# Designing a minibinder for an L,D-transpeptidase

An arginine in a loop is the landmark of this binding site: every helix of the starting binder reaches it, as does the binder's tail. It belongs to the target, an L,D-transpeptidase from Pseudonocardiaceae.

Target sequence, possibly one domain of the protein: MGRHQKHSDRRVTRALLTGSAVGVGVLQAAVPALAAPAAPPPAPAPAAAPAPATGPAKAPCEAAAKACVSISQQKAWLTDGKGNVTRGPVTVTTGGPGNETPQGVFHVMWKDQYHHSREYNQAPMPYSVFFAPGDAFHGGSLQRASAGCVHLGDEDSKAFFNYLQVNDEVQVLP

Starting minibinder, 67 residues: QLSPKEIKKLLEKEFKEYMKENKKSLSKEEIKGLKKGKKAFRKFIVQNPGQEDFLLKQIKKFFKDSY

The predicted pose of the binder on its target:
Amino acid sequence: MGRHQKHSDRRVTRALLTGSAVGVGVLQAAVPALAAPAAPPPAPAPAAAPAPATGPAKAPCEAAAKACVSISQQKAWLTDGKGNVTRGPVTVTTGGPGNETPQGVFHVMWKDQYHHSREYNQAPMPYSVFFAPGDAFHGGSLQRASAGCVHLGDEDSKAFFNYLQVNDEVQVLP
Amino acid sequence: QLSPKEIKKLLEKEFKEYMKENKKSLSKEEIKGLKKGKKAFRKFIVQNPGQEDFLLKQIKKFFKDSY
Repeated sequence: MGRHQKHSDRRVTRALLTGSAVGVGVLQAAVPALAAPAAPPPAPAPAAAPAPATGPAKAPCEAAAKACVSISQQKAWLTDGKGNVTRGPVTVTTGGPGNETPQGVFHVMWKDQYHHSREYNQAPMPYSVFFAPGDAFHGGSLQRASAGCVHLGDEDSKAFFNYLQVNDEVQVLP
Repeated sequence: QLSPKEIKKLLEKEFKEYMKENKKSLSKEEIKGLKKGKKAFRKFIVQNPGQEDFLLKQIKKFFKDSY
């Protein structure tokens, strides 16, 4: 009954669409990657398929990552920023159609151990680690696609929360 | 195309309206978290210039609080 989804979506959507006038704004200092301030690779270069690193001792992300997500594998890893896996692969779920988890290079923005989703009826998001506005790792169901966050099992969500610090690099691969 | 300053201004406008409409139904902790998240988002905007489409999408997701 008290859902505000339609109201918020309409206002934000309307204002943003008015501001979306055609233009290619490229700043050399602003890498088009959708992530935090790291110098990410060129924006969605389909040619930059991730190098497969499929063994148990390897994650598929570049060495600088502290957290690595493979959307296609539905797996995540904690890594040491030098290419070594410290935890994982662990099973995750990511955003479903229309609510896809953003891909690219990000950095941890903030953390909230006892976060709750406002849109989804105060659903708990325990051990939240935000890497983009509105998208986080957190404890959640592994049986269904999320609304954009990366869901982890309970023990893994604690481990990710305790390991990751603000500004740690998070890579999200297709 | 919006500059980082204009995108921050839009975020502040949307935050003000969201608070006006929702403050009575939010707990103290939720309000504190929203303010903290907005501060982090303002930093994120400055750190990601030239990403207008993504930033505008994430303004929507910020208030939806993806799950």

That arginine is target R118. Nearby, binder helices 2 and 3 cover a largely nonpolar patch made of target P102, F106, M109 and P133. All structures here are computed, so read every effect on binding as a prediction rather than a measurement. Mutations are always in the binder, and each variant is built from, and compared with, the best design so far.

## 1. L34E/A40I

In helix 2, L34 rests against target R118 and A40 against target M109. Would L34E/A40I disrupt binding?

Prediction: Yes, binding is expected to suffer. The binder cannot be placed reliably, so its new contacts are unknown. A charge replacing leucine or extra bulk replacing alanine could each spoil the fit.

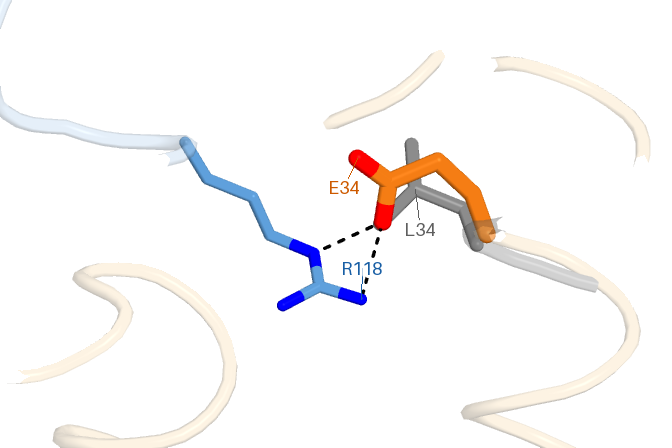
L34E beside target R118, with the old side chain gray, the new one orange and the target blue. Dashes in these pictures mark polar contacts in a single prediction; only those that persist from model to model count as bonds in the text.

## 2. Q58R

Q58, in helix 3, lies against target P133 and hydrogen-bonds to its backbone and to target D135. Is Q58R predicted to strengthen or weaken binding?

Prediction: It is predicted to strengthen it, and Q58R is kept. Arginine preserves the P133 contacts and takes over the salt bridge to D135 from binder K61, which now bonds to the backbone of target A147. Binder K36 also reaches the backbone of target K111. Arginine probably suits this spot because it can serve a backbone carbonyl and an acid together.

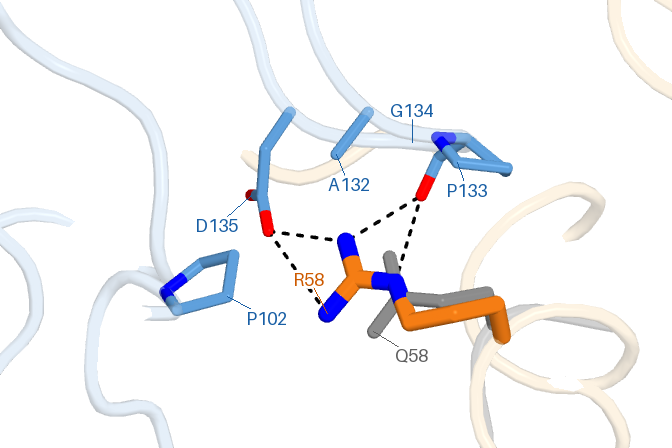
Q58R with target P102, P133 and D135.

## 3. E30Q/K61S

E30 in helix 2 hydrogen-bonds to target Q122, and K61 in helix 3 to the backbone of target A147. Comment on whether E30Q/K61S favours or disfavours binding.

Prediction: It strongly disfavours modelled binding, and no dependable pose emerges. Serine may be too short to replace lysine, and glutamine gives up a negative charge near target R118, but their effects cannot be separated.

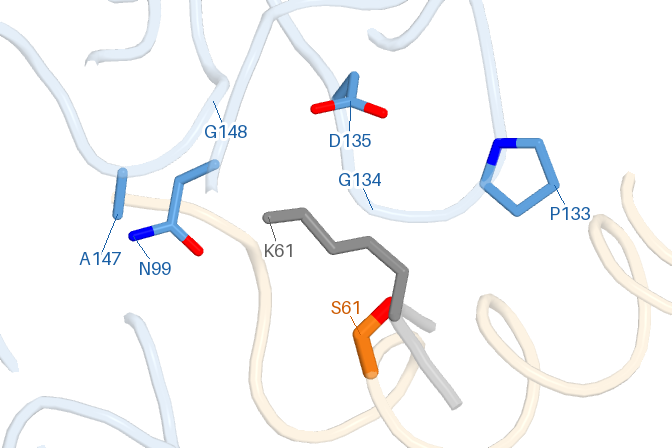
K61S with target D135, A147 and G148.

## 4. K13E/G33S

K13 in helix 1 has no lasting target contact, while G33 in helix 2 only grazes target W110. Would K13E/G33S disrupt binding?

Prediction: No, it greatly enhances predicted binding, and both mutations carry forward. S33 hydrogen-bonds to target D112 and H115, while E13 just reaches target R11. Binder E14 and L56 also settle against target S8 and L16, respectively. A small hydroxyl plausibly suits the polar groups near position 33, and an acid may suit R11, though this pair alone cannot apportion the credit.

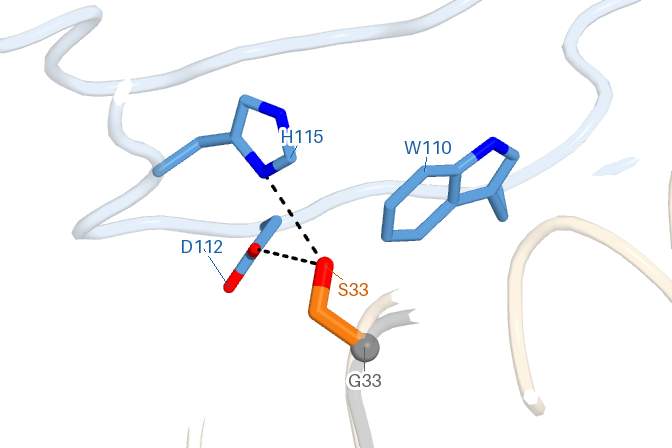
G33S with target W110, D112 and H115, the old binder laid onto the new pose.

## 5. P49K/E52S

P49, in the loop before helix 3, has no stable target contact, and E52 in that helix brushes target G19. Is P49K/E52S predicted to strengthen or weaken binding?

Prediction: It is predicted to strengthen it, so both join the best design so far. Neither new residue engages the target steadily. Farther away, binder S33 now sits against target W110 and binder F62 against target P133. Contacts at the mutated positions do not explain the gain.

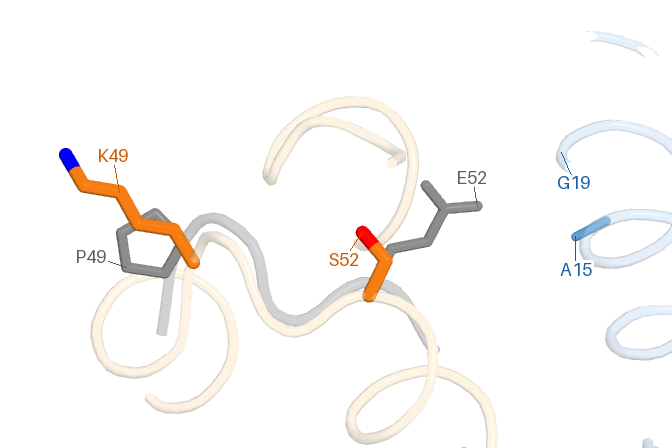
P49K/E52S with target A15 and G19.

## 6. S25R

S25, at the end of helix 1, hydrogen-bonds to target R118. Does S25R favour or disfavour binding?

Prediction: It disfavours computed binding. R25 only skims target R118 and Q122. Binder Y18 loses its bond to R118 and binder S33 its packing against target W110, although binder D65 gains a bond to the R118 backbone. Losing serine's hydrogen bond probably matters, and like charges may add repulsion.

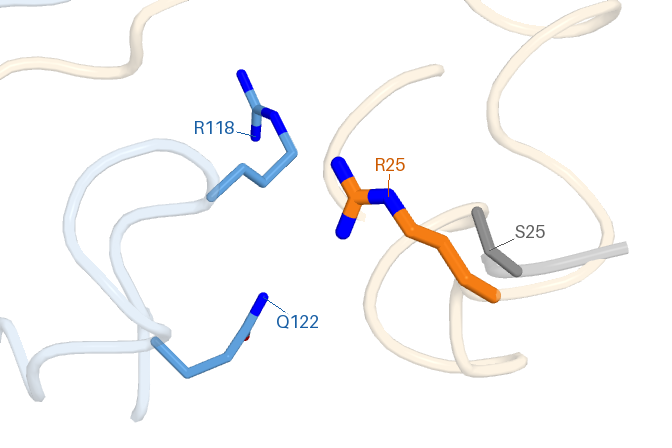
S25R with target R118 and Q122.

## 7. E14Q

E14 in helix 1 lies against target S8 and R11, bonding to the S8 backbone and forming a salt bridge with R11. Would E14Q disrupt binding?

Prediction: No, modelled binding looks undisturbed, and E14 stays. Q14 holds no steady contact, which suggests that these interactions contribute little overall, perhaps because water competes for them.

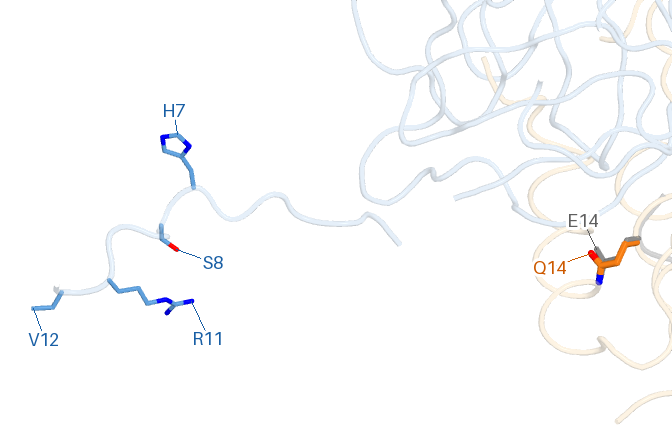
E14Q with target H7, S8, R11 and V12.

## 8. S25D/S66V

S25 bonds to target R118. In the tail, S66 hydrogen-bonds to target D135 and the backbones of G134 and A147, and touches G148. Is S25D/S66V predicted to strengthen or weaken binding?

Prediction: It is predicted to weaken it. Despite its charge, D25 makes no lasting contact with R118. V66 lies against G134, D135 and A147 without hydrogen bonds, and binder K36, F54 and Y67 lose contacts too. Either serine's hydroxyl may be what is missed.

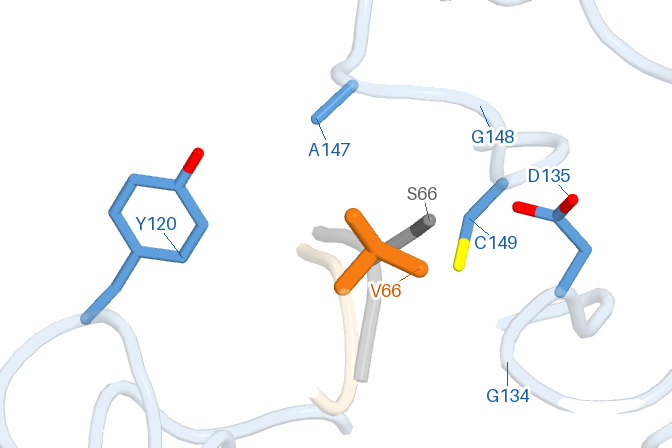
S66V with target G134, D135, A147 and G148.

## 9. F44Y

F44 in helix 2 nestles among target F106, M109, A132 and P133. Comment on whether F44Y favours or disfavours binding.

Prediction: It is expected to do neither, and F44 remains. Tyrosine keeps M109 and P133, trading F106 and A132 for target H107 and a hydrogen bond to the target F131 backbone. Binder F41 gains contact with M109, while binder S33, K36 and K43 lose interactions. Gains and losses seem to cancel.

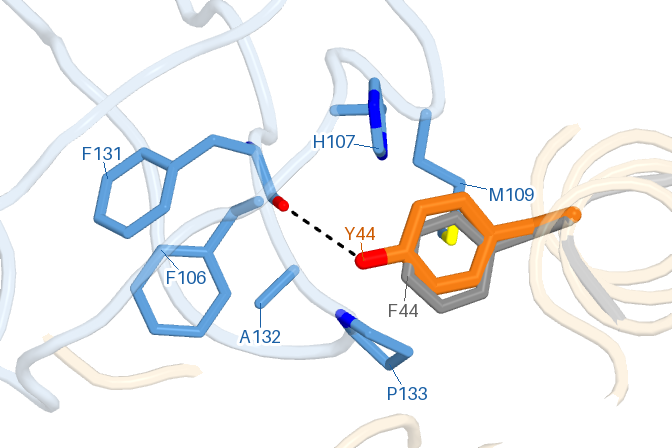
F44Y with target F106, H107, M109, F131 and P133, the old binder laid onto the new pose.

## 10. S33G

S33 sits against target W110 and hydrogen-bonds to target H115. Would S33G disrupt binding?

Prediction: Yes, predicted binding is severely disrupted. Glycine merely grazes W110 and loses the H115 bond. This reversal isolates position 33 and suggests that serine supplies much of the gain in variant 4, probably through its hydroxyl and perhaps by steadying the helix.

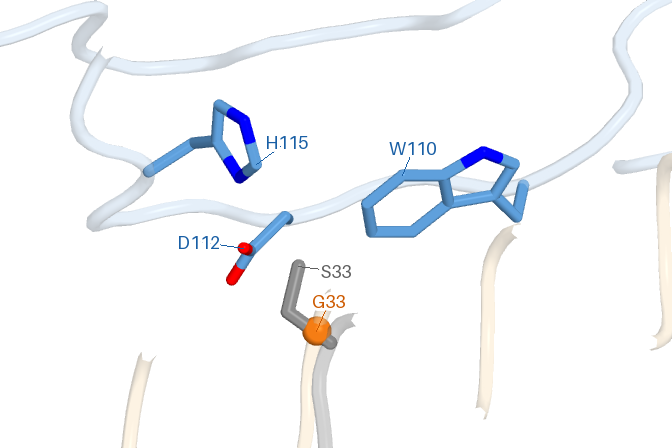
S33G with target W110, D112 and H115.

## 11. F44M

The F44 ring contacts target F106, M109, A132 and P133. Is F44M predicted to strengthen or weaken binding?

Prediction: It is predicted to weaken it greatly. Methionine retains only M109 and P133. Binder F54 also parts from target P102, and binder K43 and K61 lose hydrogen bonds. Since tyrosine is tolerated, this patch appears to need a broad aromatic ring, which a flexible nonpolar chain cannot replace.

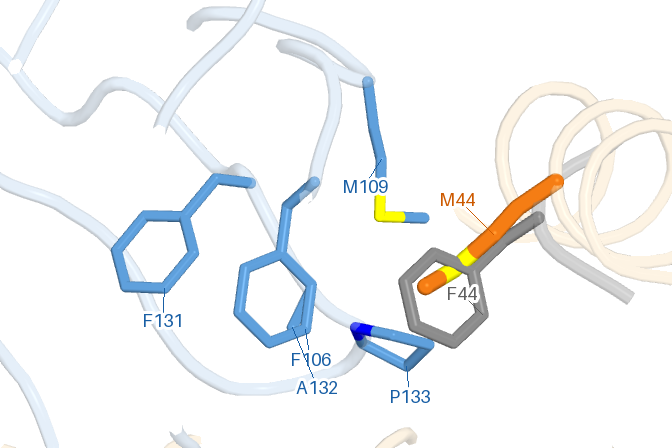
F44M with target F106, M109, A132 and P133.

## 12. E17R/F54I

E17 in helix 1 leans on target H7, and F54 in helix 3 on target P102 and F106. Does E17R/F54I favour or disfavour binding?

Prediction: It strongly disfavours computed binding. Neither replacement keeps a steady contact, and binder F44 separates from F106. Isoleucine may lack the ring's reach, although E17R could share the blame.

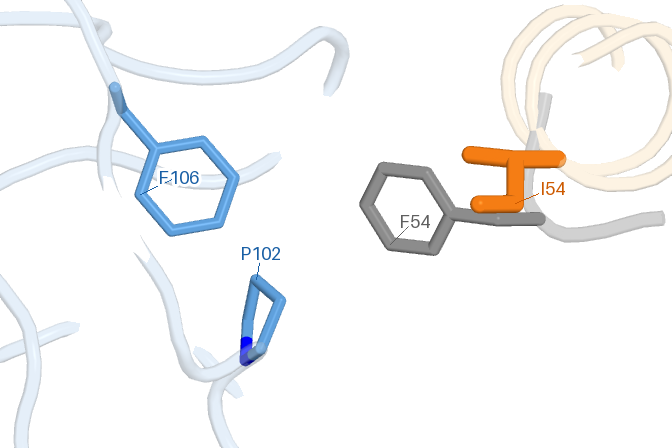
F54I with target P102 and F106.

## 13. Q47E

Q47 in helix 2 makes only glancing contact with target H107. Would Q47E disrupt binding?

Prediction: No, binding looks undisturbed in the model, and Q47 is retained. Glutamate touches H107 just as lightly, so the position is probably too peripheral for this charge to matter.

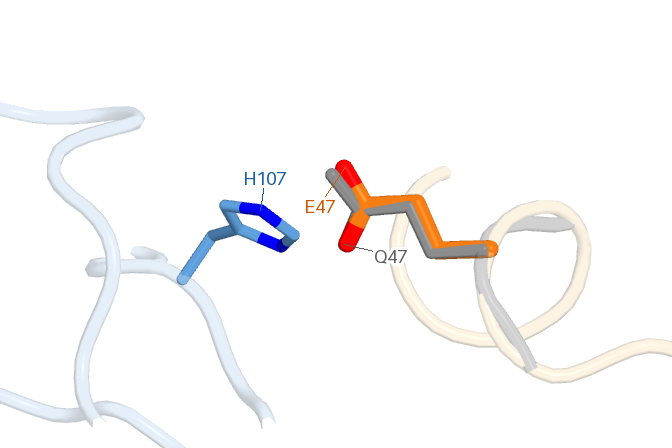
Q47E with target H107.

## 14. L26Y/G37L

L26, in the loop after helix 1, rests on target R118. G37 in helix 2 lightly touches target M109 and W110. Is L26Y/G37L predicted to strengthen or weaken binding?

Prediction: It is predicted to weaken it sharply, leaving no trustworthy pose. Both mutations add bulk, which may crowd R118 or hold helix 2 away from W110.

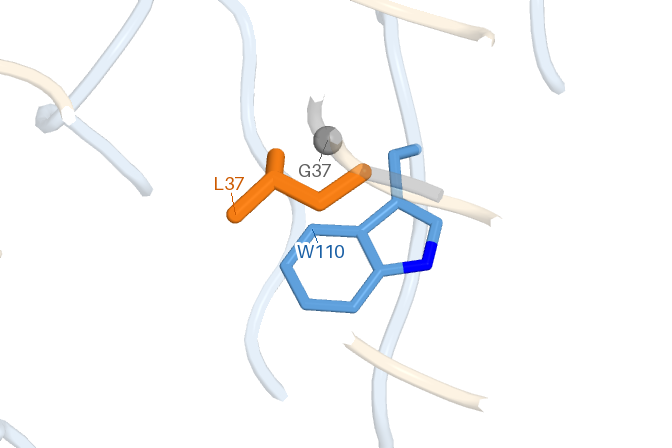
G37L with target W110.

## 15. E21A/K43R

E21 in helix 1 touches and hydrogen-bonds to target H7, while K43 in helix 2 bonds to target N167. Comment on whether E21A/K43R favours or disfavours binding.

Prediction: It does neither in the model, and the pair is not adopted. A21 lets go of H7, and R43 bonds to the backbone of target M109 instead of N167. The original contacts may be dispensable, or the changes may offset each other.

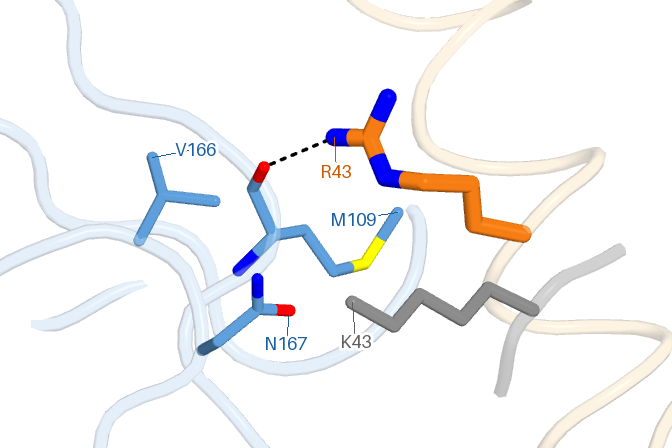
K43R with target M109, V166 and N167.

## 16. Y18T/F54L

Y18 in helix 1 lies against target H4 and hydrogen-bonds to target R118. F54 covers target P102 and F106. Would Y18T/F54L disrupt binding?

Prediction: Yes, binding is expected to be badly disrupted. Neither smaller residue holds a contact. Binder F44 loses target A132 and binder S66 loses target G148, though binder K61 regains its salt bridge with target D135. Either ring could matter, and the resemblance to variant 12 hints that aliphatic side chains serve poorly at position 54.

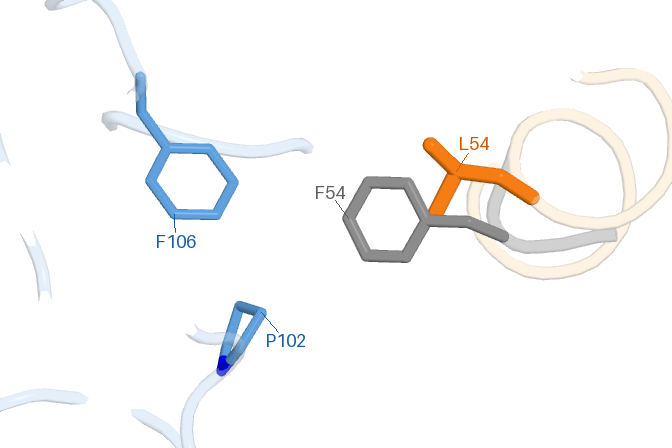
F54L with target P102 and F106.

## 17. L26Y

L26 lies alongside target R118. Is L26Y alone predicted to strengthen or weaken binding?

Prediction: It is predicted to weaken it. Tyrosine still meets R118, and binder D65 gains a bond to that residue's backbone. However, binder Y18 and E30 lose their bonds to target R118 and Q122, respectively, and binder S33 loses its packing against target W110. The larger ring apparently unsettles its neighbours. The setback is milder than in variant 14, suggesting that G37L adds harm there.

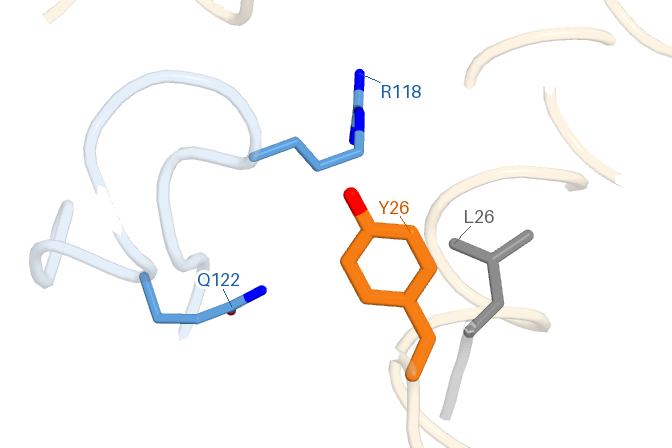
L26Y with target R118 and Q122.

## 18. F54Y/S66R

F54 contacts target P102 and F106, while S66 bonds to target G134, D135 and A147 and touches G148. Does F54Y/S66R favour or disfavour binding?

Prediction: It strongly disfavours modelled binding, and the binder's placement becomes uncertain. Arginine may be too large for serine's niche, or tyrosine's hydroxyl may sit poorly on the nonpolar patch. Neither mutation is tested alone.

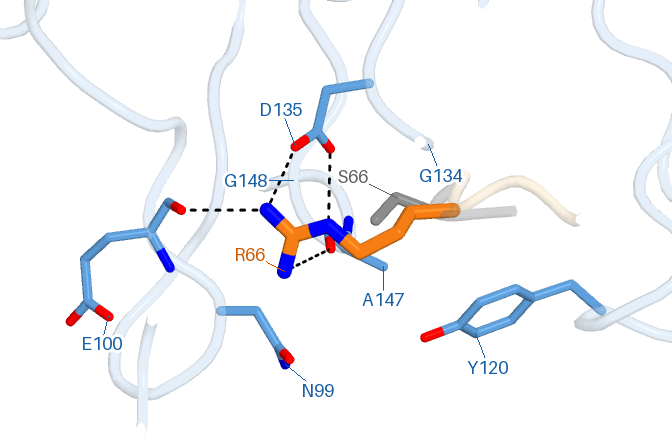
S66R with target Y120, G134, D135, A147 and G148.

## What this target wants

The best design overall is variant 5, carrying K13E/G33S/P49K/E52S/Q58R. It is predicted to bind far better than the start, and its interface is modelled with confidence.

Final sequence: QLSPKEIKKLLEEEFKEYMKENKKSLSKEEIKSLKKGKKAFRKFIVQNKGQSDFLLKRIKKFFKDSY

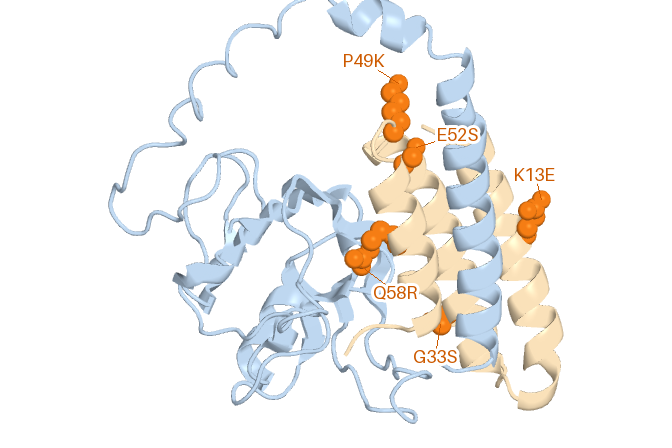
The final complex, with the target pale blue, the binder pale orange and side chains that differ from the start as orange spheres.

The predictions most clearly favour serine at binder position 33, beside target W110 and H115; arginine at 58, spanning target P133 and D135; and phenylalanine or tyrosine at 44, over target M109 and P133. Around target R118, they favour binder S25 as a small hydrogen-bonding partner and binder L26 for compact packing.

Paired mutations give less direct support for keeping binder Y18 and E30 near R118, F54 on target P102 and F106, and small residues at 37 and 40. The same holds for binder K61 and S66, which bond to the target backbone. Binder D65 and Y67 anchor the tail in the model but are never varied, while positions 14, 21, 43 and 47 tolerate the mutations tried.

The predictions argue against glycine at 33, losing the ring at 44, and adding bulk beside R118 or where helix 2 approaches the target closely. They also give no reason to rely on charge matching alone, since aspartate at 25 fails to engage R118 where a neutral serine does.